# Reading a nanobody interface on a zinc-ribbon protein, one replacement at a time

The target is a zinc-ribbon domain-containing protein from Sphingopyxis.

Target sequence: MSREYVYEARDLVDAGAMHYNVLARCPCGHASILESIDLWDWFRRRGWDIRMRSVPRRLKCSACEDAGRARQGPSIELVRKEATVMLPSADMREFKREVQRRR

Starting nanobody, numbered sequentially along the chain: QVQLQESGGGLVQPGGSLRLSCAASGRTVSGLAVSWFRQAPGKEREFVAVAHPNPAANFYADSVQGRFTVSRDDAKNTVYLQMNSLKPEDTAVYYCAIRLGEWLSGPPKYWGQGTQVTVSA

Co-folded model of the target and the binder:
Amino acid sequence: MSREYVYEARDLVDAGAMHYNVLARCPCGHASILESIDLWDWFRRRGWDIRMRSVPRRLKCSACEDAGRARQGPSIELVRKEATVMLPSADMREFKREVQRRR
Amino acid sequence: QVQLQESGGGLVQPGGSLRLSCAASGRTVSGLAVSWFRQAPGKEREFVAVAHPNPAANFYADSVQGRFTVSRDDAKNTVYLQMNSLKPEDTAVYYCAIRLGEWLSGPPKYWGQGTQVTVSA
Repeated sequence: MSREYVYEARDLVDAGAMHYNVLARCPCGHASILESIDLWDWFRRRGWDIRMRSVPRRLKCSACEDAGRARQGPSIELVRKEATVMLPSADMREFKREVQRRR
Repeated sequence: QVQLQESGGGLVQPGGSLRLSCAASGRTVSGLAVSWFRQAPGKEREFVAVAHPNPAANFYADSVQGRFTVSRDDAKNTVYLQMNSLKPEDTAVYYCAIRLGEWLSGPPKYWGQGTQVTVSA
């Protein structure tokens, strides 16, 4: 299966620039839509890999974490829907610089 | 910057019901998951339930499944825990808590001071 057809955006910067958000789903049934630019900044500040294939590795369902359950492998999907949860707000100057750097 | 206040605790007989409230101030809980925890004397704090902005994603500890229900009133910035069919083992201080980095690992950032629930014959 071609990666281009599944993920139009290859990483979180592209997702933000293309107005996608990230739908995260846990096998336990918990799901949220995450603001892609806020998620990007969280990853950036930690030096984490921002490629879409790497993003799920850093996510842990908050319901499972609160319940003390082992991390299950969440999945992500790019969507054009508003975020359903709030993350710490991104530094928009840094995001705009990164978008310009790619041009 | 967020303050949480639990209320509604008290003394109740086995089989009885109570409804706890978690009122937030300083920030809206709209869009945030709000979790309930409890701590019995001499035991570690344990998860009870999470009230998710999408009710279909609400989740319960096995020990309370089918007896407790969470709900939200975002207009009042309040989350509720309805406790039915109460048992002596439900006796604990109940806390609500908010995690600001949902899906982003770490302990809940804001906690209430707790409300006592006592279930005794």

Every structure and every effect on binding described here is computed; none has been measured.

## S105→F

Residue 105 of the binder sits in CDR3, the longest of its binding loops. What happens when its small serine becomes a large aromatic ring? Predicted affinity decreases, plainly, and the starting design stays the reference. S105 only grazes the target's K60 and E65, while the model cannot settle F105 in any reliable position. Perhaps a bulky, nonpolar ring finds no good home beside two charged residues.

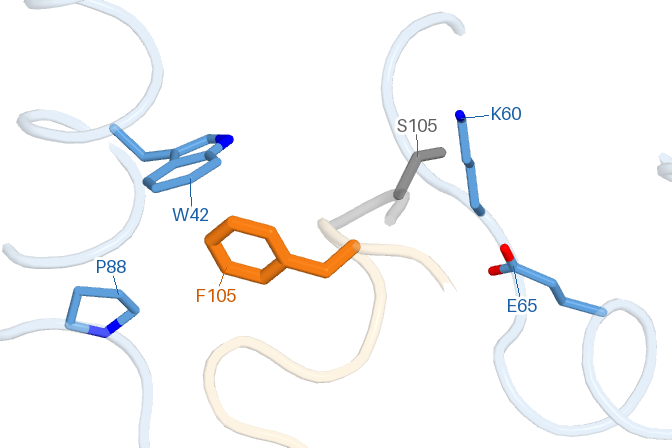
Close-up of S105→F, with the old side chain gray, the new one orange and the target's W42, K60, E65 and P88 blue. Here and below, any dashes link polar atoms that lie close in one sampled model; the text goes by what most predictions agree on, which may be fewer bonds.

## W103→F

Two positions back in CDR3 is a tryptophan. Can a smaller aromatic ring do its work? In silico the two are about level, so the reference keeps W103. The tryptophan is buried among the target's A24, R25, C26, H30, A31, S32, L34, L59, K60, C61 and P74, and hydrogen-bonds to S32. F103 gives up that hydrogen bond and its contacts with R25, L34 and K60's side chain, yet stays against the others and keeps the backbone-to-backbone hydrogen bond with K60. Nearby, L104 lets go of the target's L87. A likely reason for the small effect is that phenylalanine is still a large, flat, nonpolar group.

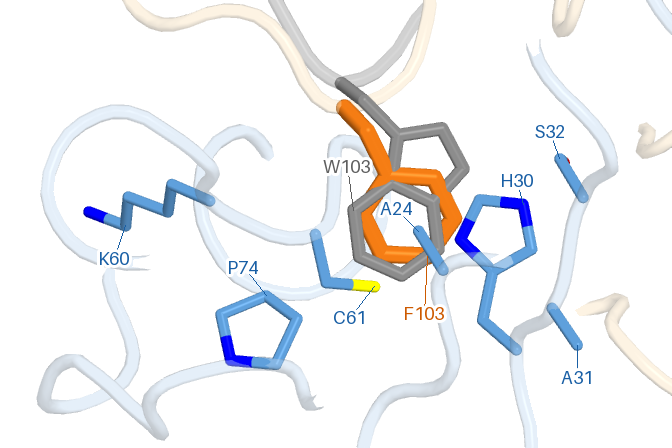
Close-up of W103→F with the target's A24, H30, A31, S32, K60, C61 and P74.

## P107→S

Near the end of CDR3, P107 has no lasting contact with the target. Does it matter, then, if it becomes serine? It does: the replacement outperforms the reference in silico and is carried forward. S107 now rests against the target's W42. More striking is what changes around it, as the binder's K109 forms a salt bridge with the target's D66 and S35 settles against the same aspartate. There are losses too: L32 leaves M86, A57 leaves H30, and E102 drops its hydrogen bond to S32. The gain may owe much to the new pairing of opposite charges, though this step alone cannot prove it.

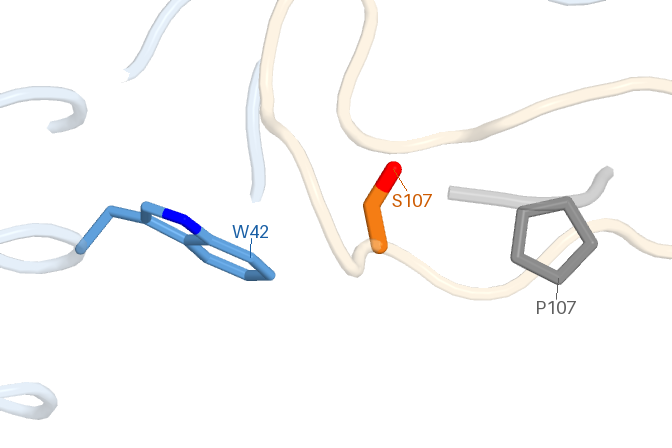
Close-up of P107→S with the target's W42, the old binder laid onto the new pose.

## W103→F, now beside S107

The reference has changed, so is the answer at 103 still the same? It is, with predicted affinity again about level, and W103 stays in the reference. F103 keeps most of the tryptophan's surroundings, including the target's A24, C26, H30, A31 and P74, but loses L34, L59 and the hydrogen bond to S32. Its backbone still pairs with that of K60 and also hydrogen-bonds to S62. Once more, an aromatic ring appears to be enough to hold this pocket.

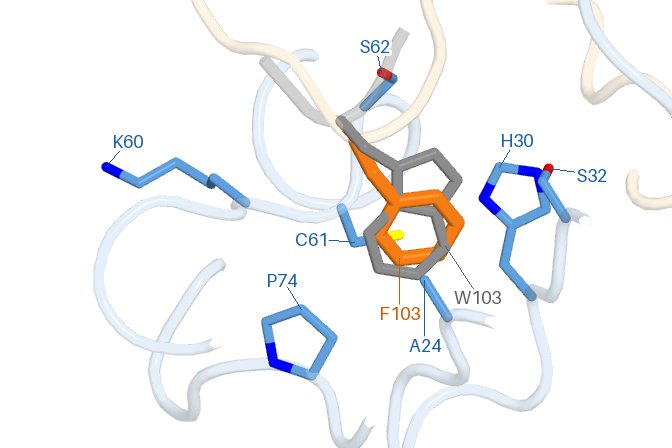
Close-up of W103→F in the S107 background with the target's A24, H30, S32, K60, C61, S62 and P74.

## A57→P

Turn to CDR2, where A57 has no steady partner on the target. What could a proline do there? It is computed to be favorable, plainly so, and P57 joins S107 in the reference. The new side chain itself only brushes the target's C28. Its neighbors move more: A33 reaches A63, H52 settles on C28, and P53 meets H30, while H52 loses its hydrogen bond to H30. Proline is a rigid residue, so it may help hold the loop in a useful shape, but the contacts do not settle the matter.

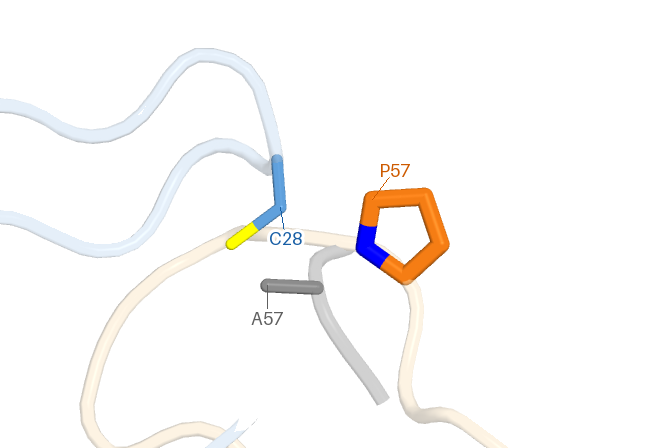
Close-up of A57→P with the target's C28, the old binder laid onto the new pose.

## K109→A

K109 now bridges to the target's D66. How much does the design depend on it? Heavily, according to the model: with alanine, predicted affinity decreases sharply, and the reference keeps its lysine. The salt bridge disappears, and A109 has no reliably modelled place at the interface. The simplest inference is that D66 wants a positive charge nearby, which alanine cannot supply.

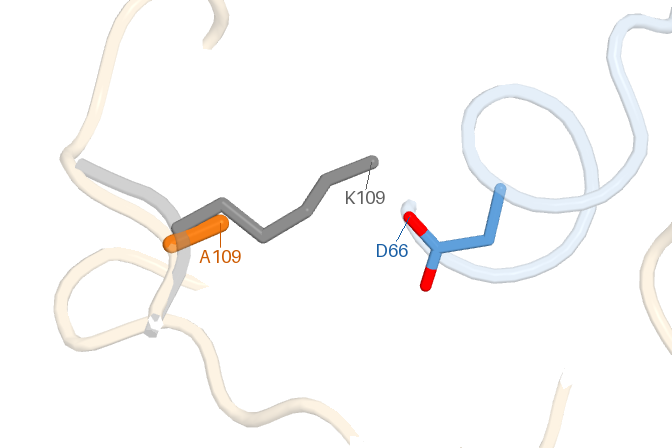
Close-up of K109→A with the target's D66.

## S35→K

If D66 welcomes a positive charge, should S35 in CDR1 become a lysine as well? No: this replacement underperforms the reference by a wide margin in silico, so S35 stays. The serine hydrogen-bonds to D66 and lies against it. K35 does form a salt bridge with that aspartate, but A33 and V50 both lose the target's A63, and L32 shifts from V85 to M86, while G101 gains a backbone pairing with M86. Lysine is far larger than serine, and its bulk may cost more here than its charge returns.

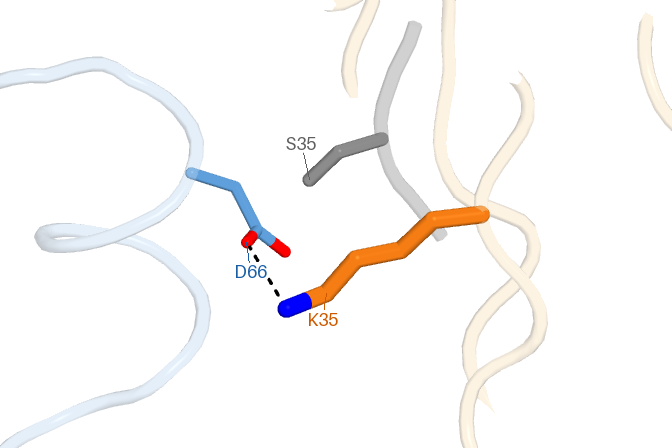
Close-up of S35→K with the target's D66.

## F59→Y

F59, in CDR2, lies across the target's C28, A63, C64, A67 and R69. What does adding one hydroxyl group do? Predicted affinity falls steeply, and the reference keeps phenylalanine. Y59 gains hydrogen bonds to the backbone of G29 and H30 and touches H30, but of the original patch it retains only A63. Elsewhere L32 leaves V85, A33 leaves A63 and S35 no longer rests on D66. The polar hydroxyl may suit this mostly nonpolar patch poorly, and the new hydrogen bonds do not make up for it.

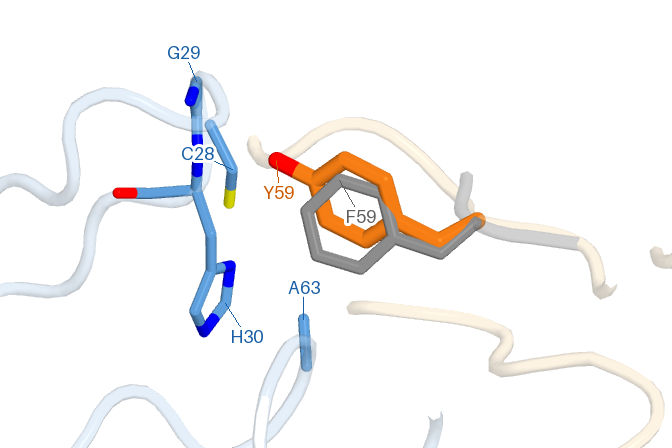
Close-up of F59→Y with the target's C28, G29, H30 and A63, the old binder laid onto the new pose.

## W103→V

Phenylalanine holds its own at 103. Would any nonpolar side chain? Not valine, which is computed to be strongly unfavorable; W103 remains in the reference. The tryptophan's broad contacts, from the target's A24 and C26 across to C61 and P74, have no counterpart, because the model finds no dependable position for V103. Set beside the phenylalanine results, this suggests that the site needs a large aromatic group, not just a greasy one.

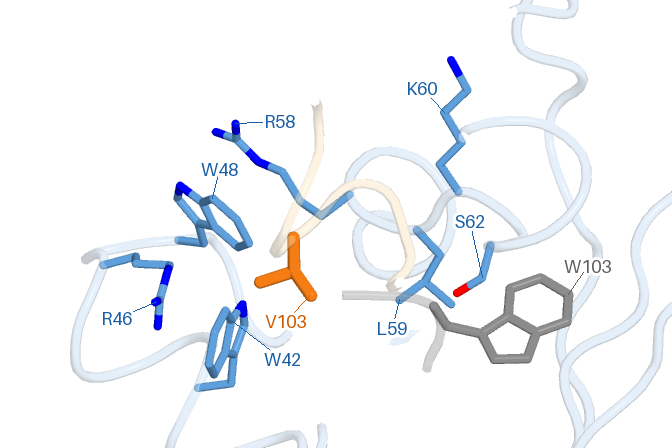
Close-up of W103→V with the target's W42, R46, W48, R58, L59, K60 and S62, the variant laid onto the earlier design's pose.

## E102→S

Next door, E102 hydrogen-bonds to the target's H30 and S62 and lies against H30 and V85. Does it need its length and its negative charge? Apparently not much: serine leaves predicted affinity about where it was, and the reference keeps E102. S102 loses H30 altogether but still hydrogen-bonds to S62 and touches V85. A short polar side chain seems able to preserve enough of the contact.

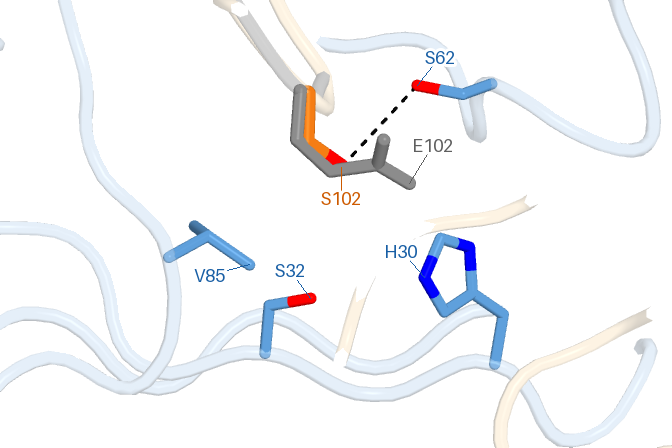
Close-up of E102→S with the target's H30, S32, S62 and V85.

## S105→G

A large ring does poorly at 105, so would no side chain at all do better? Glycine also underperforms in silico, by a plain margin, and the reference holds on to S105. The direct change is small, from light touches on the target's W42 and E65 to light touches on K60 and E65. The losses lie in other loops, where A33 leaves A63, H52 leaves C28 and N54 leaves H30, against one gain, R99 on S62. Glycine's extra flexibility may loosen CDR3, though the contacts cannot confirm that.

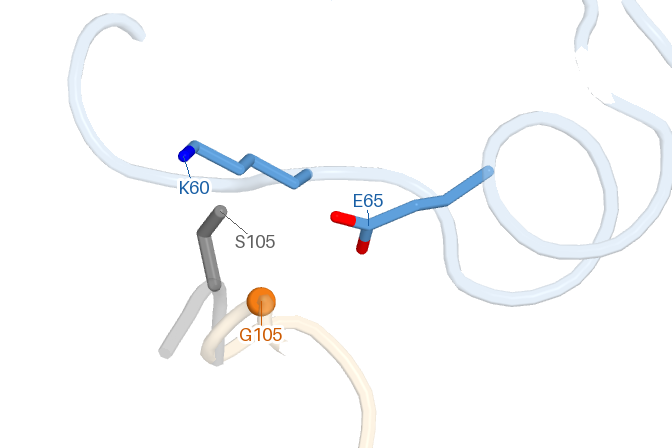
Close-up of S105→G with the target's K60 and E65.

## F59→M

Tyrosine fails at 59 in the model. Must the residue be aromatic, or merely nonpolar? Methionine comes out roughly even with phenylalanine, and F59 stays in the reference. M59 still covers the target's C28, A63, A67 and R69, missing only C64. E102 trades its contact with V85 for backbone hydrogen bonds to S62. A sizeable nonpolar side chain, ring or no ring, seems to satisfy this patch.

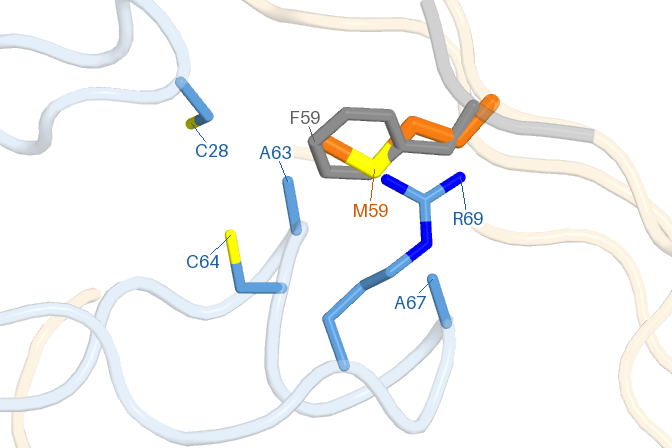
Close-up of F59→M with the target's C28, A63, C64, A67 and R69.

## G101→M

G101 in CDR3 passes lightly over the target's S62, L87 and P88. Can a long nonpolar side chain make more of that surface? It makes contacts, but predicted affinity barely moves, and the reference keeps glycine. M101 lies against W42 and P88, while S107 loses its own place on W42. The new contact may simply be paid for by the old one.

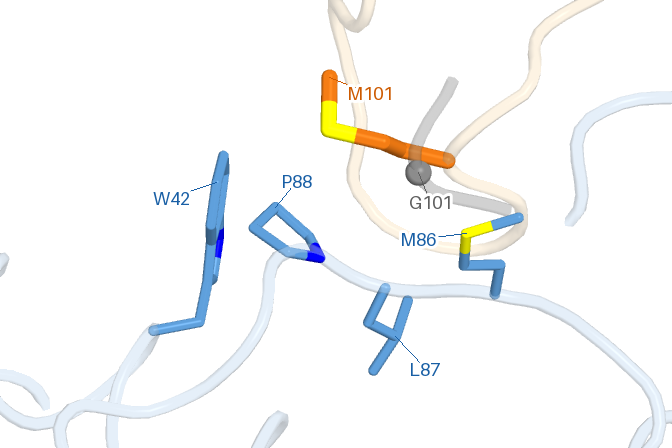
Close-up of G101→M with the target's W42, M86, L87 and P88.

## S35→D

Lysine is too much at 35. What of a smaller side chain with the opposite charge? Aspartate is computed to be very unfavorable, and the reference retains S35. The serine's hydrogen bond to the target's D66 is gone, and D35 cannot be placed with any certainty. Two negative charges repel, which is a plausible reason for the loss.

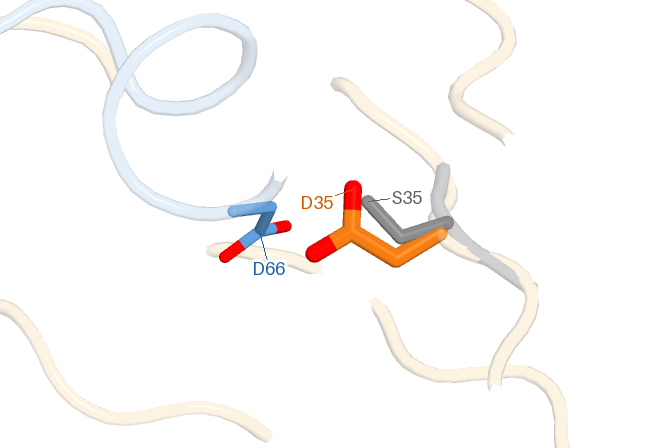
Close-up of S35→D with the target's D66, the variant laid onto the earlier design's pose.

## S105→T

Position 105 has tried a ring and a bare backbone. What about a side chain much like serine's, one methyl group larger? Threonine performs about as well as the reference in silico, so S105 is kept. T105 hydrogen-bonds to the backbone of the target's R58 and rests on K60, while L32 loses V85. Taken with the earlier results, this hints that a small polar side chain suits the spot.

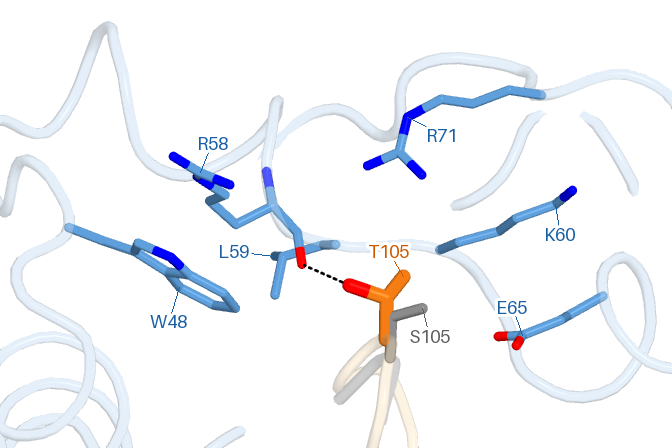
Close-up of S105→T with the target's W48, R58, L59, K60, E65 and R71.

## A56→N

In CDR2, A56 sits against the target's G29. Would a polar side chain gain from the backbone nearby? It finds a hydrogen bond, yet predicted affinity drops severely, and alanine stays in the reference. N56 bonds to the backbone of A31 and touches H30, but leaves G29. A33 also loses A63, S35 loses its packing against D66, and L32 moves from V85 to M86; F59 gains H30 and E102 gains S62. Asparagine is larger and more polar than alanine, and the tight contact with glycine may not tolerate that.

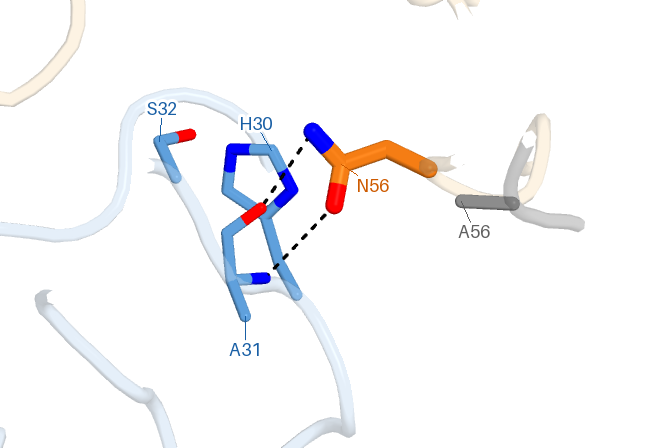
Close-up of A56→N with the target's H30, A31 and S32, the old binder laid onto the new pose.

## H52→L

H52, also in CDR2, lies against the target's C28, H30 and A63. Is its polar ring an asset here, or would a plain nonpolar side chain serve better? Leucine increases predicted affinity, plainly, and L52 enters the reference alongside S107 and P57. L52 keeps H30 and A63 and releases C28. E102 gains S62, and the backbones of G101 and G106 hydrogen-bond to M86 and E65. In exchange, A33 leaves A63 and N54 loses both H30 and its hydrogen bond to A31's backbone. A nonpolar side chain probably suits A63 better than histidine does.

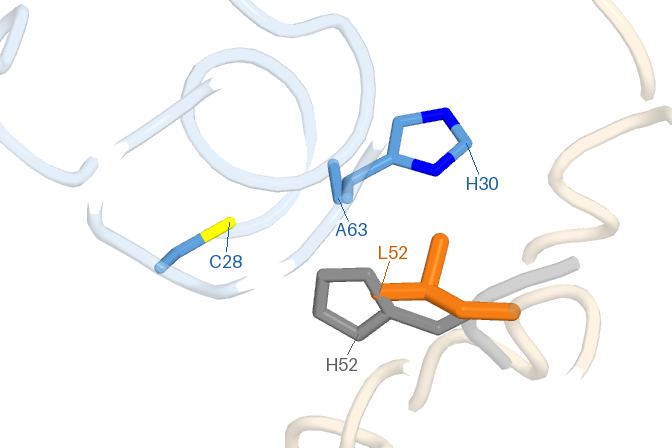
Close-up of H52→L with the target's C28, H30 and A63.

## G101→M, now beside L52

With L52 in place, G101's backbone pairs with that of the target's M86. Does methionine now cost something? Hardly anything: the computed result is again about even, and glycine remains. M101 lies against P88 but loses the pairing with M86. F59 trades C64 for A67, L52 leaves A63, G106 loses its hydrogen bond to E65, and E102 gains one to S32. Gains and losses seem to offset each other.

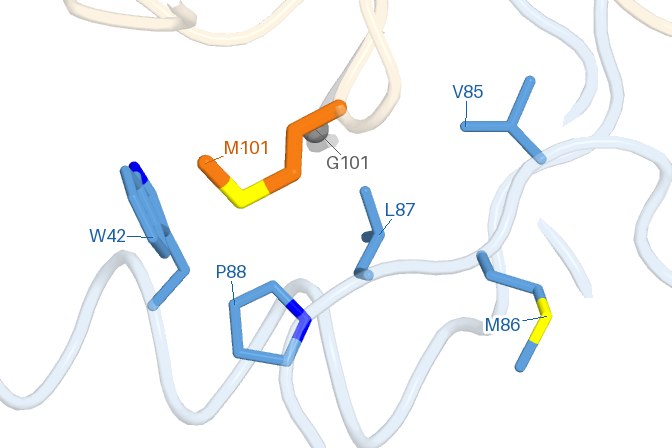
Close-up of G101→M in the L52 background with the target's W42, V85, M86, L87 and P88.

## The design that results

Which design stands at the end? It is the reference carrying P107→S, A57→P and H52→L, and its predicted affinity is far higher than that of the starting nanobody.

Final nanobody: QVQLQESGGGLVQPGGSLRLSCAASGRTVSGLAVSWFRQAPGKEREFVAVALPNPAPNFYADSVQGRFTVSRDDAKNTVYLQMNSLKPEDTAVYYCAIRLGEWLSGSPKYWGQGTQVTVSA

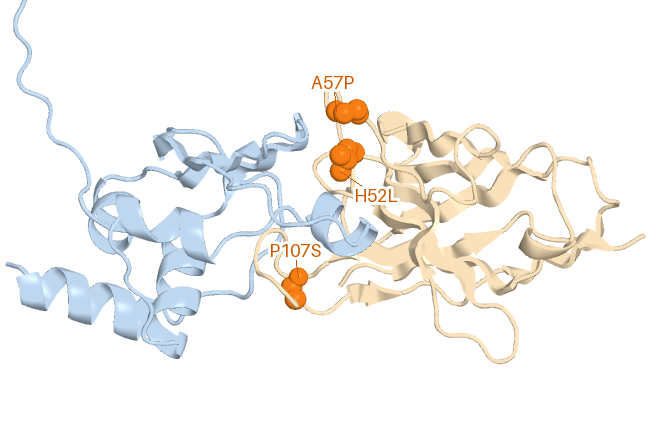
The whole final complex, target pale blue and binder pale orange, with the side chains that differ from the start shown as orange spheres.

## What this target wants from a binder

Which positions carry the interface? The predictions favor a large aromatic side chain at 103, buried between the target's A24 to S32 stretch and its C61 and P74: tryptophan and phenylalanine are comparable there, and valine fails. They favor a sizeable nonpolar side chain at 59, where phenylalanine and methionine serve but tyrosine does not, and leucine over histidine at 52, near H30 and A63.

Around the target's D66, they favor a positive charge at 109 and a small, neutral, polar residue at 35. Adding charge of either sign at 35 is best avoided. At 56, beside G29, alanine is far better than asparagine.

At 105, serine or threonine is preferred to phenylalanine or glycine. Positions 101 and 102 are more forgiving of the replacements tried. Serine at 107 and proline at 57 both help in the model, but neither makes a firm contact in the final design, so their benefit may come through the residues around them. A new hydrogen bond or salt bridge, as at 35, 56 and 59, is no guarantee of a better prediction when neighboring contacts are lost.